Fitting an antibody to a charged surface on a tail assembly chaperone

A surface crowded with charges is difficult to bind, because each buried charge gives up water and needs a suitable partner in return. The site considered here, on a tail assembly chaperone from Actinomycetes, is mostly helical and mixes many acidic side chains with several basic ones, leaving little nonpolar area.

Target sequence: MSDNRFRVHVGGDLSGNVVVGANNTVTNAPVRLTAGEADDLAALFARLRAQLGAEDDAARAKVDDLEEAITDGEPDLATMESVRNWFGRRMPRLAASVSELILNPVVTKLVGAAGAGLAAEFTRRFGG

Starting antibody Fv: VH: QVQLQQPGAELVKPGASVKLSCKASGYTFTDAYMHWVKQRPGRGLEWIGRIDPEDGITKYNEKFKSKATLTVDKPSSTAYMQLSSLTSEDSAVYYCARADGDRYSGFDYWGQGTTVTVSS VL: QAVVTQESALTTSPGETVTLTCRSSTGAVADGYYVNWVQEKPDHLFTGLIGGTSNRIPGVPARFSGSLIGNKAALTITGAQTEDEAIYFCALDYRSRNVFGGGTKLTVL

Backbone model:
């Protein structure tokens, strides 16, 4: 129940909340994921982690970095790109899975809600 | 044969900055994280942060986020920590420690530490 | 933000089995955490012992083992030796962020 991780939950739904402004802003501004969307995102990370064995500690650390970059505060596009590139170099068999996760509609919703500037940068780094 | 070389001591004045170095050898520098740890007498160990030398991405203990800046120089296989706006609370021994990036486990090799003394 | 607690001191004798523990103020250690154990000997000589909760670092004597016991992490020294007299730190690693415990001074008499 209590996330023993450092995640902060704000808003009425289970969420990967955008923390910027959540503590200090009008409460109707923060990005909200529906319970279904939050579950969908969690399932993507679970499937990715399920493909890692006991000796894949470095890859597991990168998946943890990716999840934090997407869900803890404003999306950290530099970290997301770094993780995608890492899998491309060091674990190509999962590179497509990582790219698909980054381009998932739930992630693009979180990026878009953080602002038009971030959304444009997301498209530049990951769109094509 | 893995070695992390740190200078033994730095004497600095309050308000100044210092840049501590940690020169790595005996392994591929970009294959492992570099962590930084503070030790004060009677206060145990405090984790400051870590840097991935491959891409420069850092993570910090929030307590140190405005105090410490971690960087690397890949050509020289050297990690750096800059400490800013020094006060007597920054007098400590500072260690670099390696964690195998492919294994995400253990602080397997440690530097000998740099003793920073902040003195008027 | 989490406080990691260790016994401040323990005393054992050569040949005895001793267990050091590491507890988090924020809950059970098992969920999403990795536990690292480090030994400090005189003159700031740090040596890694255990990574990933139970993985003995190469070169570490087999008498050292890491585990989870209930809600705590544990370092067990089976057949303690006089050279094991040292300060032992645990660090709880969550998503590459670490919190060290206060350290346990082990005396072997």
């Amino acid at each position: 129940m209590s996330d023993n991780r450092f995640r902060v939950h704000v808003g009425g739904d289970l969420s990967g909340n955008v923390v910027v402004g959540a503590n200090n802003t009008v409460t109707n501004a923060p990005v909200r994921l529906t319970a279904g969307e939050a579950d969908d995102l969690a399932a993507l990370f679970a499937r990715l982690r399920a493909q890692l064995g006991a000796e894949d500690d470095a890859a597991r650390a990168k998946v943890d970095d990716l999840e934090e970059a997407i869900t803890d505060g404003e999306p950290d596009l530099a970290t997301m790109e770094s993780v995608r590139n890492w899998f491309g170099r060091r674990m190509p068999r999962l590179a497509a899975s990582v790219s698909e996760l980054i381009l998932n509609p739930v992630v693009t919703k979180l990026v878009g809600a953080a602002g038009a500037g971030l959304a444009a940068e997301f498209t530049r780094r990951f769109g094509g | 044969q893995v070695q992390l070389q740190q200078p033994g001591a730095e004497l600095v004045k309050p308000g100044a900055s210092v840049k501590l170095s940690c020169k790595a050898s005996g392994y591929t520098f970009t294959d492992a994280y570099m962590h930084w740890v503070k030790q004060r007498p009677g206060r145990g160990l405090e984790w400051i942060g870590r840097i991935d030398p491959e891409d420069g991405i850092t993570k910090y203990n929030e307590k140190f986020k405005s105090k410490a800046t971690l960087t690397v120089d890949k050509p020289s296989s050297t990690a750096y920590m800059q400490l800013s706006s020094l006060t007597s609370e920054d007098s400590a021994v500072y260690y670099c420690a390696r964690a195998d990036g492919d294994r995400y486990s253990g602080f397997d090799y440690w530097g000998q530490g740099t003793t920073v003394t902040v003195s008027s | 933000q989490a406080v990691v607690t260790q016994e401040s001191a323990l005393t054992t004798s050569p040949g005895e089995t001793v267990t050091l523990t590491c507890r988090s103020s924020t809950g059970a250690v098992a969920d999403g955490y990795y536990v690292n154990w480090v030994q400090e000997k005189p003159d700031h000589l740090f040596t890694g012992l255990i990574g990933g909760t139970s993985n003995r670092i190469p070169g570490v004597p087999a008498r050292f083992s890491g585990s989870l016991i209930g809600n705590k992490a544990a370092l067990t020294i089976t057949g303690a030796q006089t050279e094991d007299e040292a300060i032992y730190f645990c660090a709880l690693d969550y998503r590459s962020r670490n919190v060290f415990g206060g350290g346990t001074k082990l005396t072997v008499l």

Residues are numbered sequentially along each chain, not by an antibody convention, and those marked heavy or light belong to the binder. All structures and outcomes here come from computation, with no laboratory measurement behind them.

At the start, salt bridges dominate the interface. Heavy Asp31 pairs with target Arg90, heavy Glu54 with target Arg89 and Arg90, and heavy Asp52 and Asp55 with target Lys62. Heavy Arg50 and Lys59 and light Arg95 and Arg97 face an acidic strip formed by target Asp65, Glu67 and Glu68. Each step modifies the working design, meaning the best so far, and is judged against it.

The first step, light R95Q in CDR-L3, makes the modelled interaction weaker. The arginine forms a salt bridge with target Glu67 and rests against target Asp64, although it also lies near target Arg7 and Arg49. With glutamine, the antibody cannot be placed reliably. The lost attraction probably outweighs any relief from repulsion, and arginine stays.

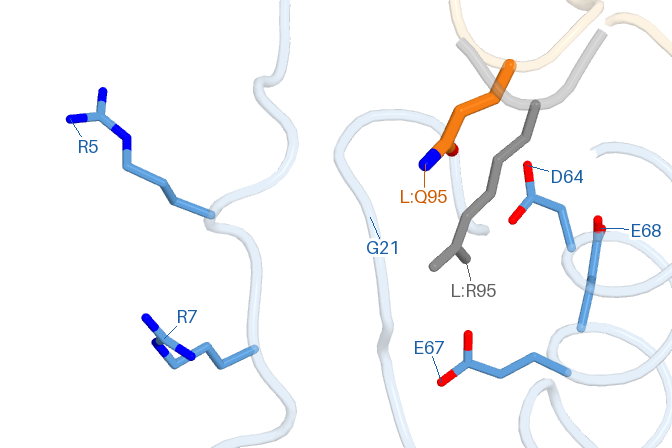
Light R95Q, with the old side chain in gray, the new one in orange and target residues, including Arg7, Asp64 and Glu67, in blue. Dashes in these pictures mark polar contacts in a single prediction; a bond that most other predictions lack is treated as absent in the text.

Light Y33H/R95H, spanning CDR-L1 and CDR-L3, comes out behind in the prediction and is dropped. Light Tyr33 has no stable contact to lose, whereas histidine, short and mostly uncharged, is an unlikely substitute in the salt bridge to target Glu67. The binding geometry is again uncertain, and this step alone cannot separate the two replacements.

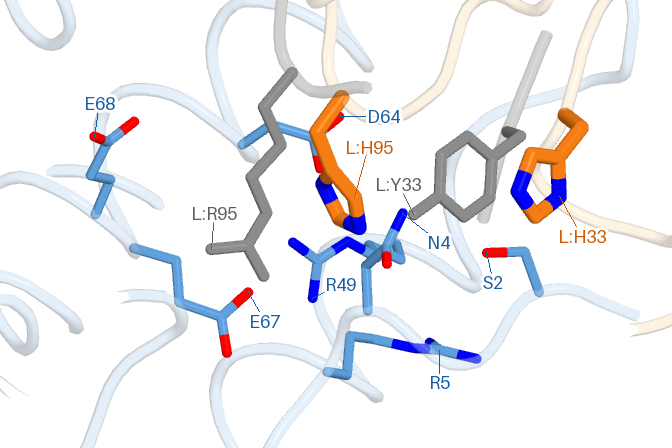
Light Y33H/R95H, with target residues including Arg49, Asp64 and Glu67.

In the same two loops, light D31S/Y94H is predicted to be neutral. Neither position engages the target consistently before or after, which may explain the indifference even though the antibody shifts. The starting sequence remains the working design.

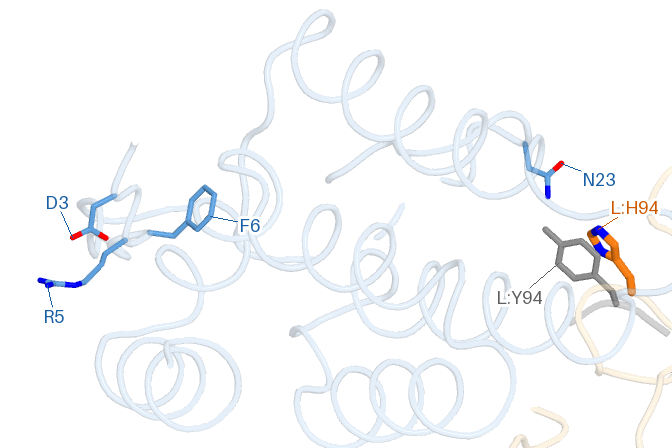
Light Y94H, with target Asp3, Arg5, Phe6 and Asn23.

Light Y33H on its own leaves predicted affinity about where it was and is not adopted. Neither ring holds a contact with the target. By inference, the earlier loss with light Y33H/R95H comes mainly from replacing the arginine.

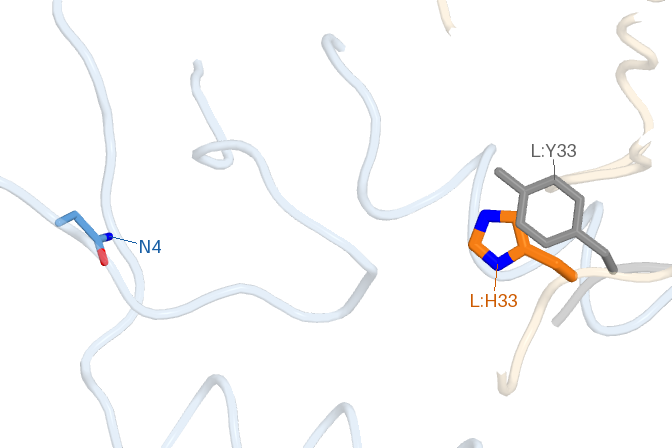
Light Y33H, with target Asn4.

The next step combines heavy S105G in CDR-H3 with light R97T in CDR-L3, and the modelled interaction gets much stronger. Heavy Gly105 grazes target Glu55 and Asp57, where serine had no lasting contact, while light Thr97 gives up the salt bridge to target Glu68. The antibody repositions, and heavy Lys59 loses its bridge to target Asp65. In exchange, heavy Tyr33 settles against target Ala61, and heavy Gly101 forms main-chain hydrogen bonds with the backbone of target Asp57 and Ala58. Glycine may let CDR-H3 approach more closely, but neither replacement is tested alone. Both enter the working design.

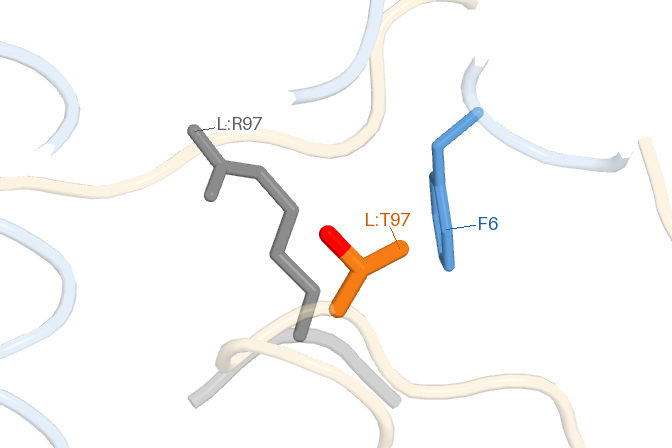
Light R97T, with target Phe6 and the old binder superimposed on the new pose.

Heavy D100W in CDR-H3, together with light T26V in CDR-L1, is predicted to be severely damaging. The original residues only brush the target, at Asp57 and Ser2 respectively, and the variant has no dependable docking arrangement. Such slight contacts do not explain the loss, though a bulky tryptophan might disturb the backbone bonds of neighbouring heavy Gly101. The pair is discarded.

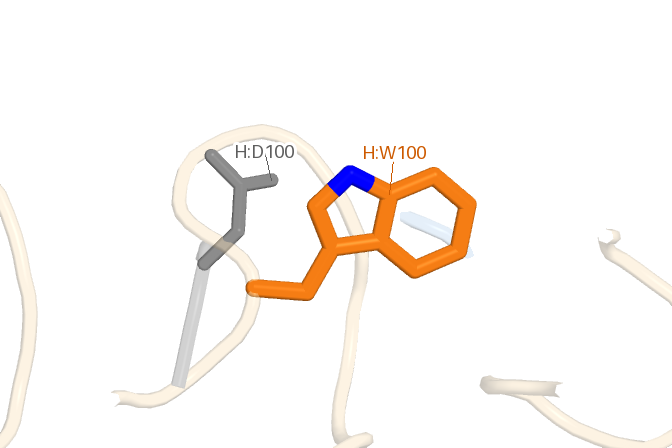
Heavy D100W, overlaid on the earlier design's pose, with no target residue near enough to be drawn.

Light R95K is predicted to be tolerated, without a clear gain. Lysine loses arginine's packing against target Arg49 and Asp64, but keeps the salt bridge to target Glu67 and still lies near the like charge of Arg49. Set beside glutamine and histidine, this suggests that positive charge matters more here than exact shape. The working design retains arginine.

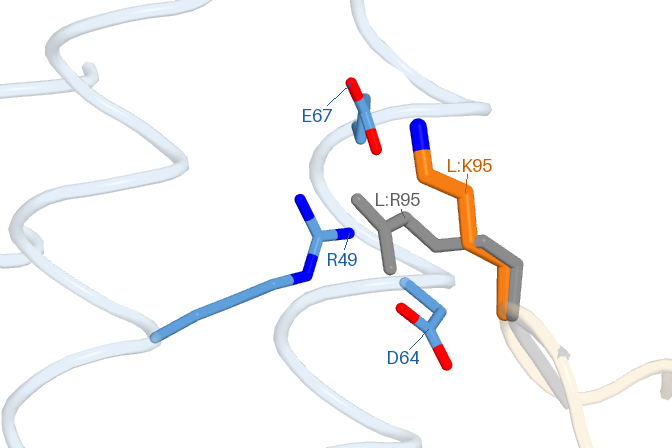
Light R95K, with target Arg49, Asp64 and Glu67.

With light Y34W/R95E, predicted affinity falls sharply. Light Tyr34, in CDR-L1, lies against target Ala54 and Arg60, where a larger ring may not fit. Glutamate would replace the bridge to target Glu67 with a negative charge near both that residue and target Asp64. Either change could be responsible, and no trustworthy structure emerges to distinguish them. Neither is kept.

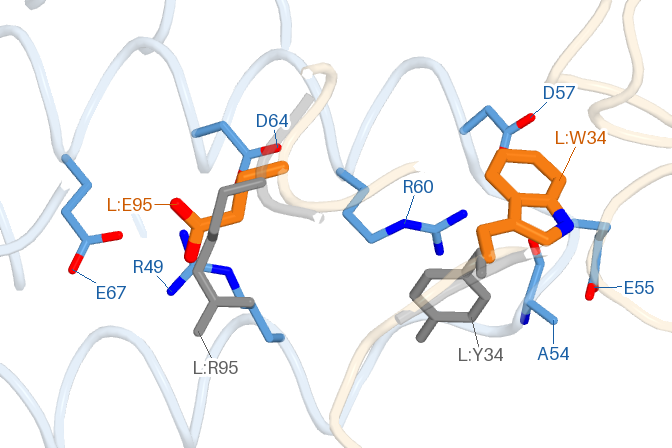
Light Y34W/R95E, overlaid on the earlier design's pose, with target residues including Ala54, Arg60, Asp64 and Glu67.

Heavy D31I in CDR-H1 comes out about level in the prediction. A salt bridge to target Arg90 gives way to a glancing contact, so this charge pair appears dispensable, perhaps because heavy Glu54 also serves that arginine. Aspartate stays in place.

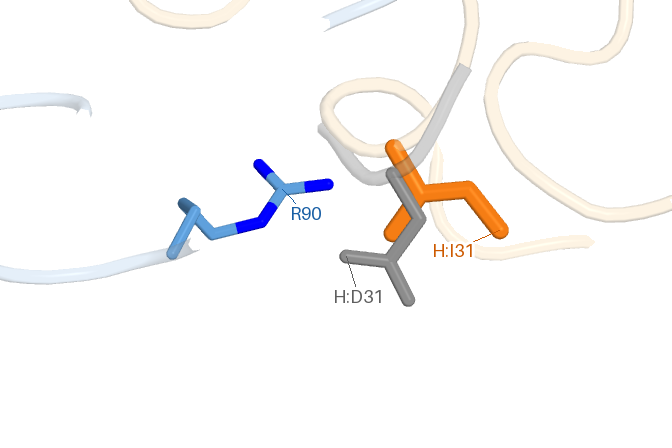
Heavy D31I, with target Arg90.

Heavy G106P in CDR-H3 is predicted to be beneficial. Glycine makes a backbone hydrogen bond to target Asp57, whereas proline only skims that residue, so the contacts do not account for the gain. One possibility is that the proline ring holds the loop nearer its bound shape. The replacement is carried forward.

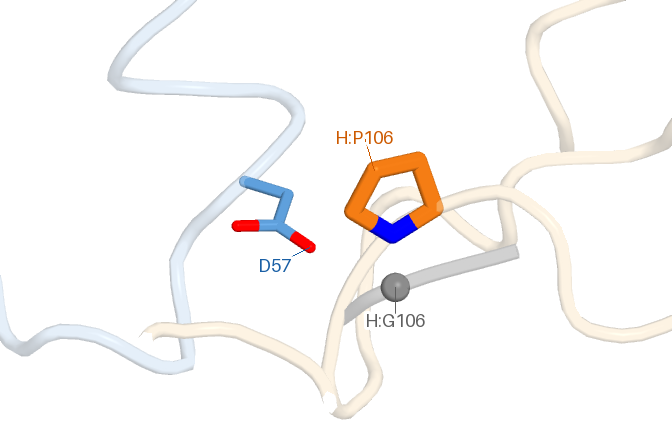
Heavy G106P, with target Asp57.

After heavy Y33F in CDR-H1, predicted affinity rises. Tyrosine sits against target Ala58 and Ala61, and phenylalanine keeps those contacts while adding target Lys62. Alanine methyl groups and the hydrocarbon stem of lysine offer a small nonpolar patch, which plausibly suits a ring without a hydroxyl. Phenylalanine joins the working design.

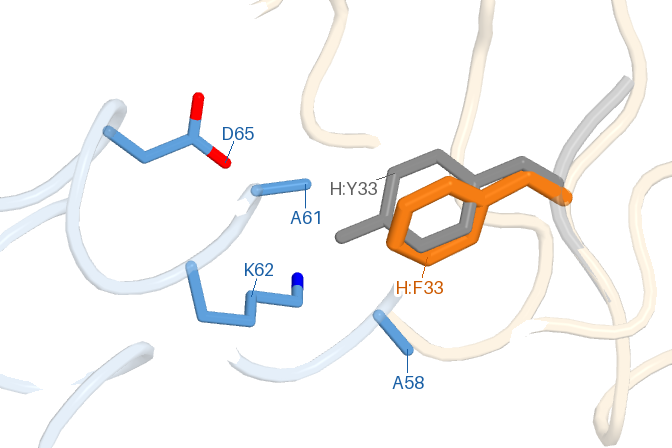
Heavy Y33F, with target Ala58, Ala61, Lys62 and Asp65.

Light S96F in CDR-L3 is predicted to be strongly deleterious. Serine nestles against target Asp64 and hydrogen-bonds to it through both backbone and side chain. Phenylalanine instead leans on target Asp57 and Ala58. Although heavy Glu54 gains packing against target Arg89, heavy Arg50 loses its bridge to target Asp65, and heavy Asp55 and Gly101 lose hydrogen bonds to target Ser82 and Ala58 respectively. The large ring seems to upset polar contacts well beyond its own position, and serine is retained.

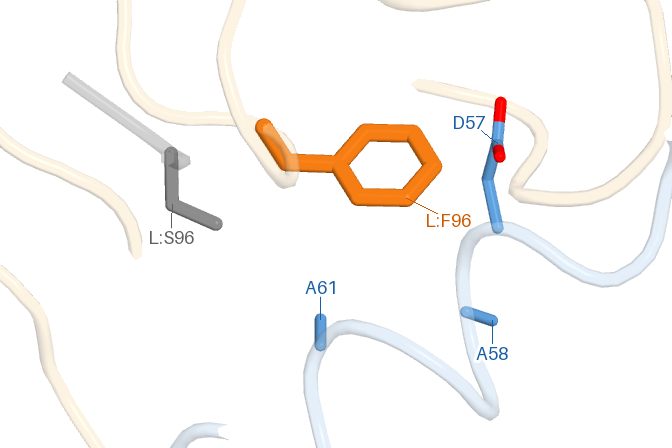
Light S96F, with target Asp57, Ala58 and Ala61 and the old binder superimposed on the new pose.

Light G52Q/T97R, which alters CDR-L2 and restores the original arginine in CDR-L3, comes out ahead in the prediction. Where glycine scarcely reached target Ala54, glutamine lies against target Asp57 and hydrogen-bonds to it. Light Arg97 recovers its bridge to target Glu68. As the antibody shifts, heavy Lys59 regains target Asp65, heavy Ile57 meets target Ser82, and light Tyr34 leaves target Ala54. Heavy Asp100 replaces light Asp93 as a like charge near target Asp57. Both new side chains suit an acidic surface, and both are kept, though their shares of the gain are unknown.

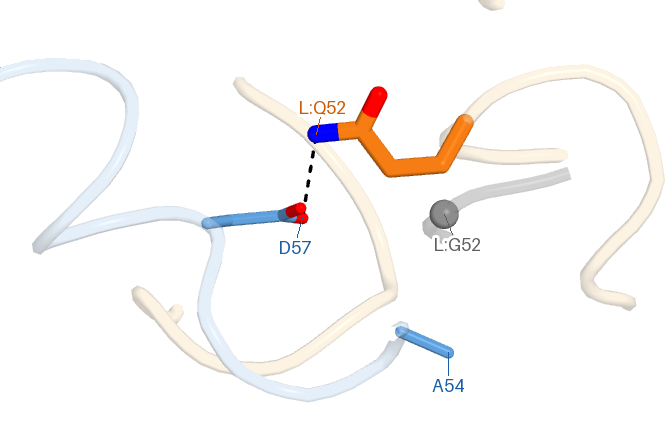
Light G52Q, with target Ala54 and Asp57.

Heavy R50Q in CDR-H2 makes the modelled interaction much weaker and is rejected. Arginine forms a salt bridge with target Asp65, whereas the shorter, neutral glutamine finds no stable partner and the antibody moves. This bridge probably helps anchor the whole arrangement.

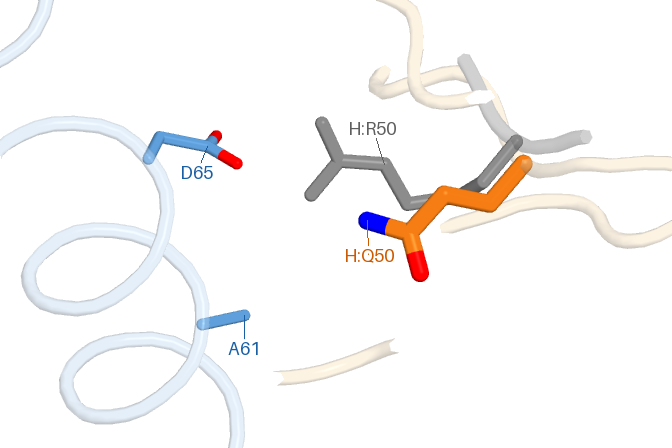
Heavy R50Q, with target Ala61 and Asp65.

The best design overall carries heavy Y33F/S105G/G106P and light G52Q. It comes out far ahead of the start in the prediction, with a confidently modelled interface.

Final sequence: VH: QVQLQQPGAELVKPGASVKLSCKASGYTFTDAFMHWVKQRPGRGLEWIGRIDPEDGITKYNEKFKSKATLTVDKPSSTAYMQLSSLTSEDSAVYYCARADGDRYGPFDYWGQGTTVTVSS VL: QAVVTQESALTTSPGETVTLTCRSSTGAVADGYYVNWVQEKPDHLFTGLIGQTSNRIPGVPARFSGSLIGNKAALTITGAQTEDEAIYFCALDYRSRNVFGGGTKLTVL

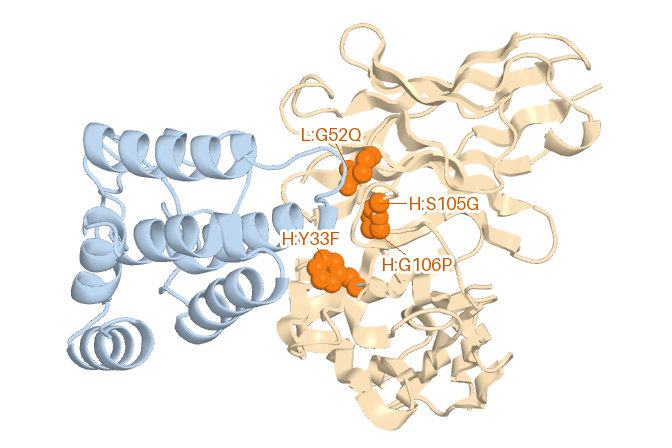
The final complex, with the target in pale blue, the binder in pale orange and side chains that differ from the start as orange spheres.

For this target, the predictions favor positive charges facing the acidic strip, especially arginine at heavy 50 for target Asp65 and arginine or lysine at light 95 for target Glu67. Heavy Lys59 and light Arg97 add further bridges, while heavy Asp52, Glu54 and Asp55 meet the basic residues. The charge at heavy 31 appears optional.

They also favor phenylalanine at heavy 33 on the alanine patch and a small hydrogen-bonding serine at light 96 beside target Asp64. Around target Asp57, the preferred arrangement combines CDR-H3 backbone bonds, heavy Gly105 and Pro106, and the polar amide of light Gln52, although of these replacements only the proline is tested alone. The predictions argue against neutralizing heavy 50 or light 95 and against a bulky ring at light 96. Tryptophan at heavy 100 or light 34, valine at light 26 and glutamate at light 95 also warrant caution, on the less direct evidence of paired replacements.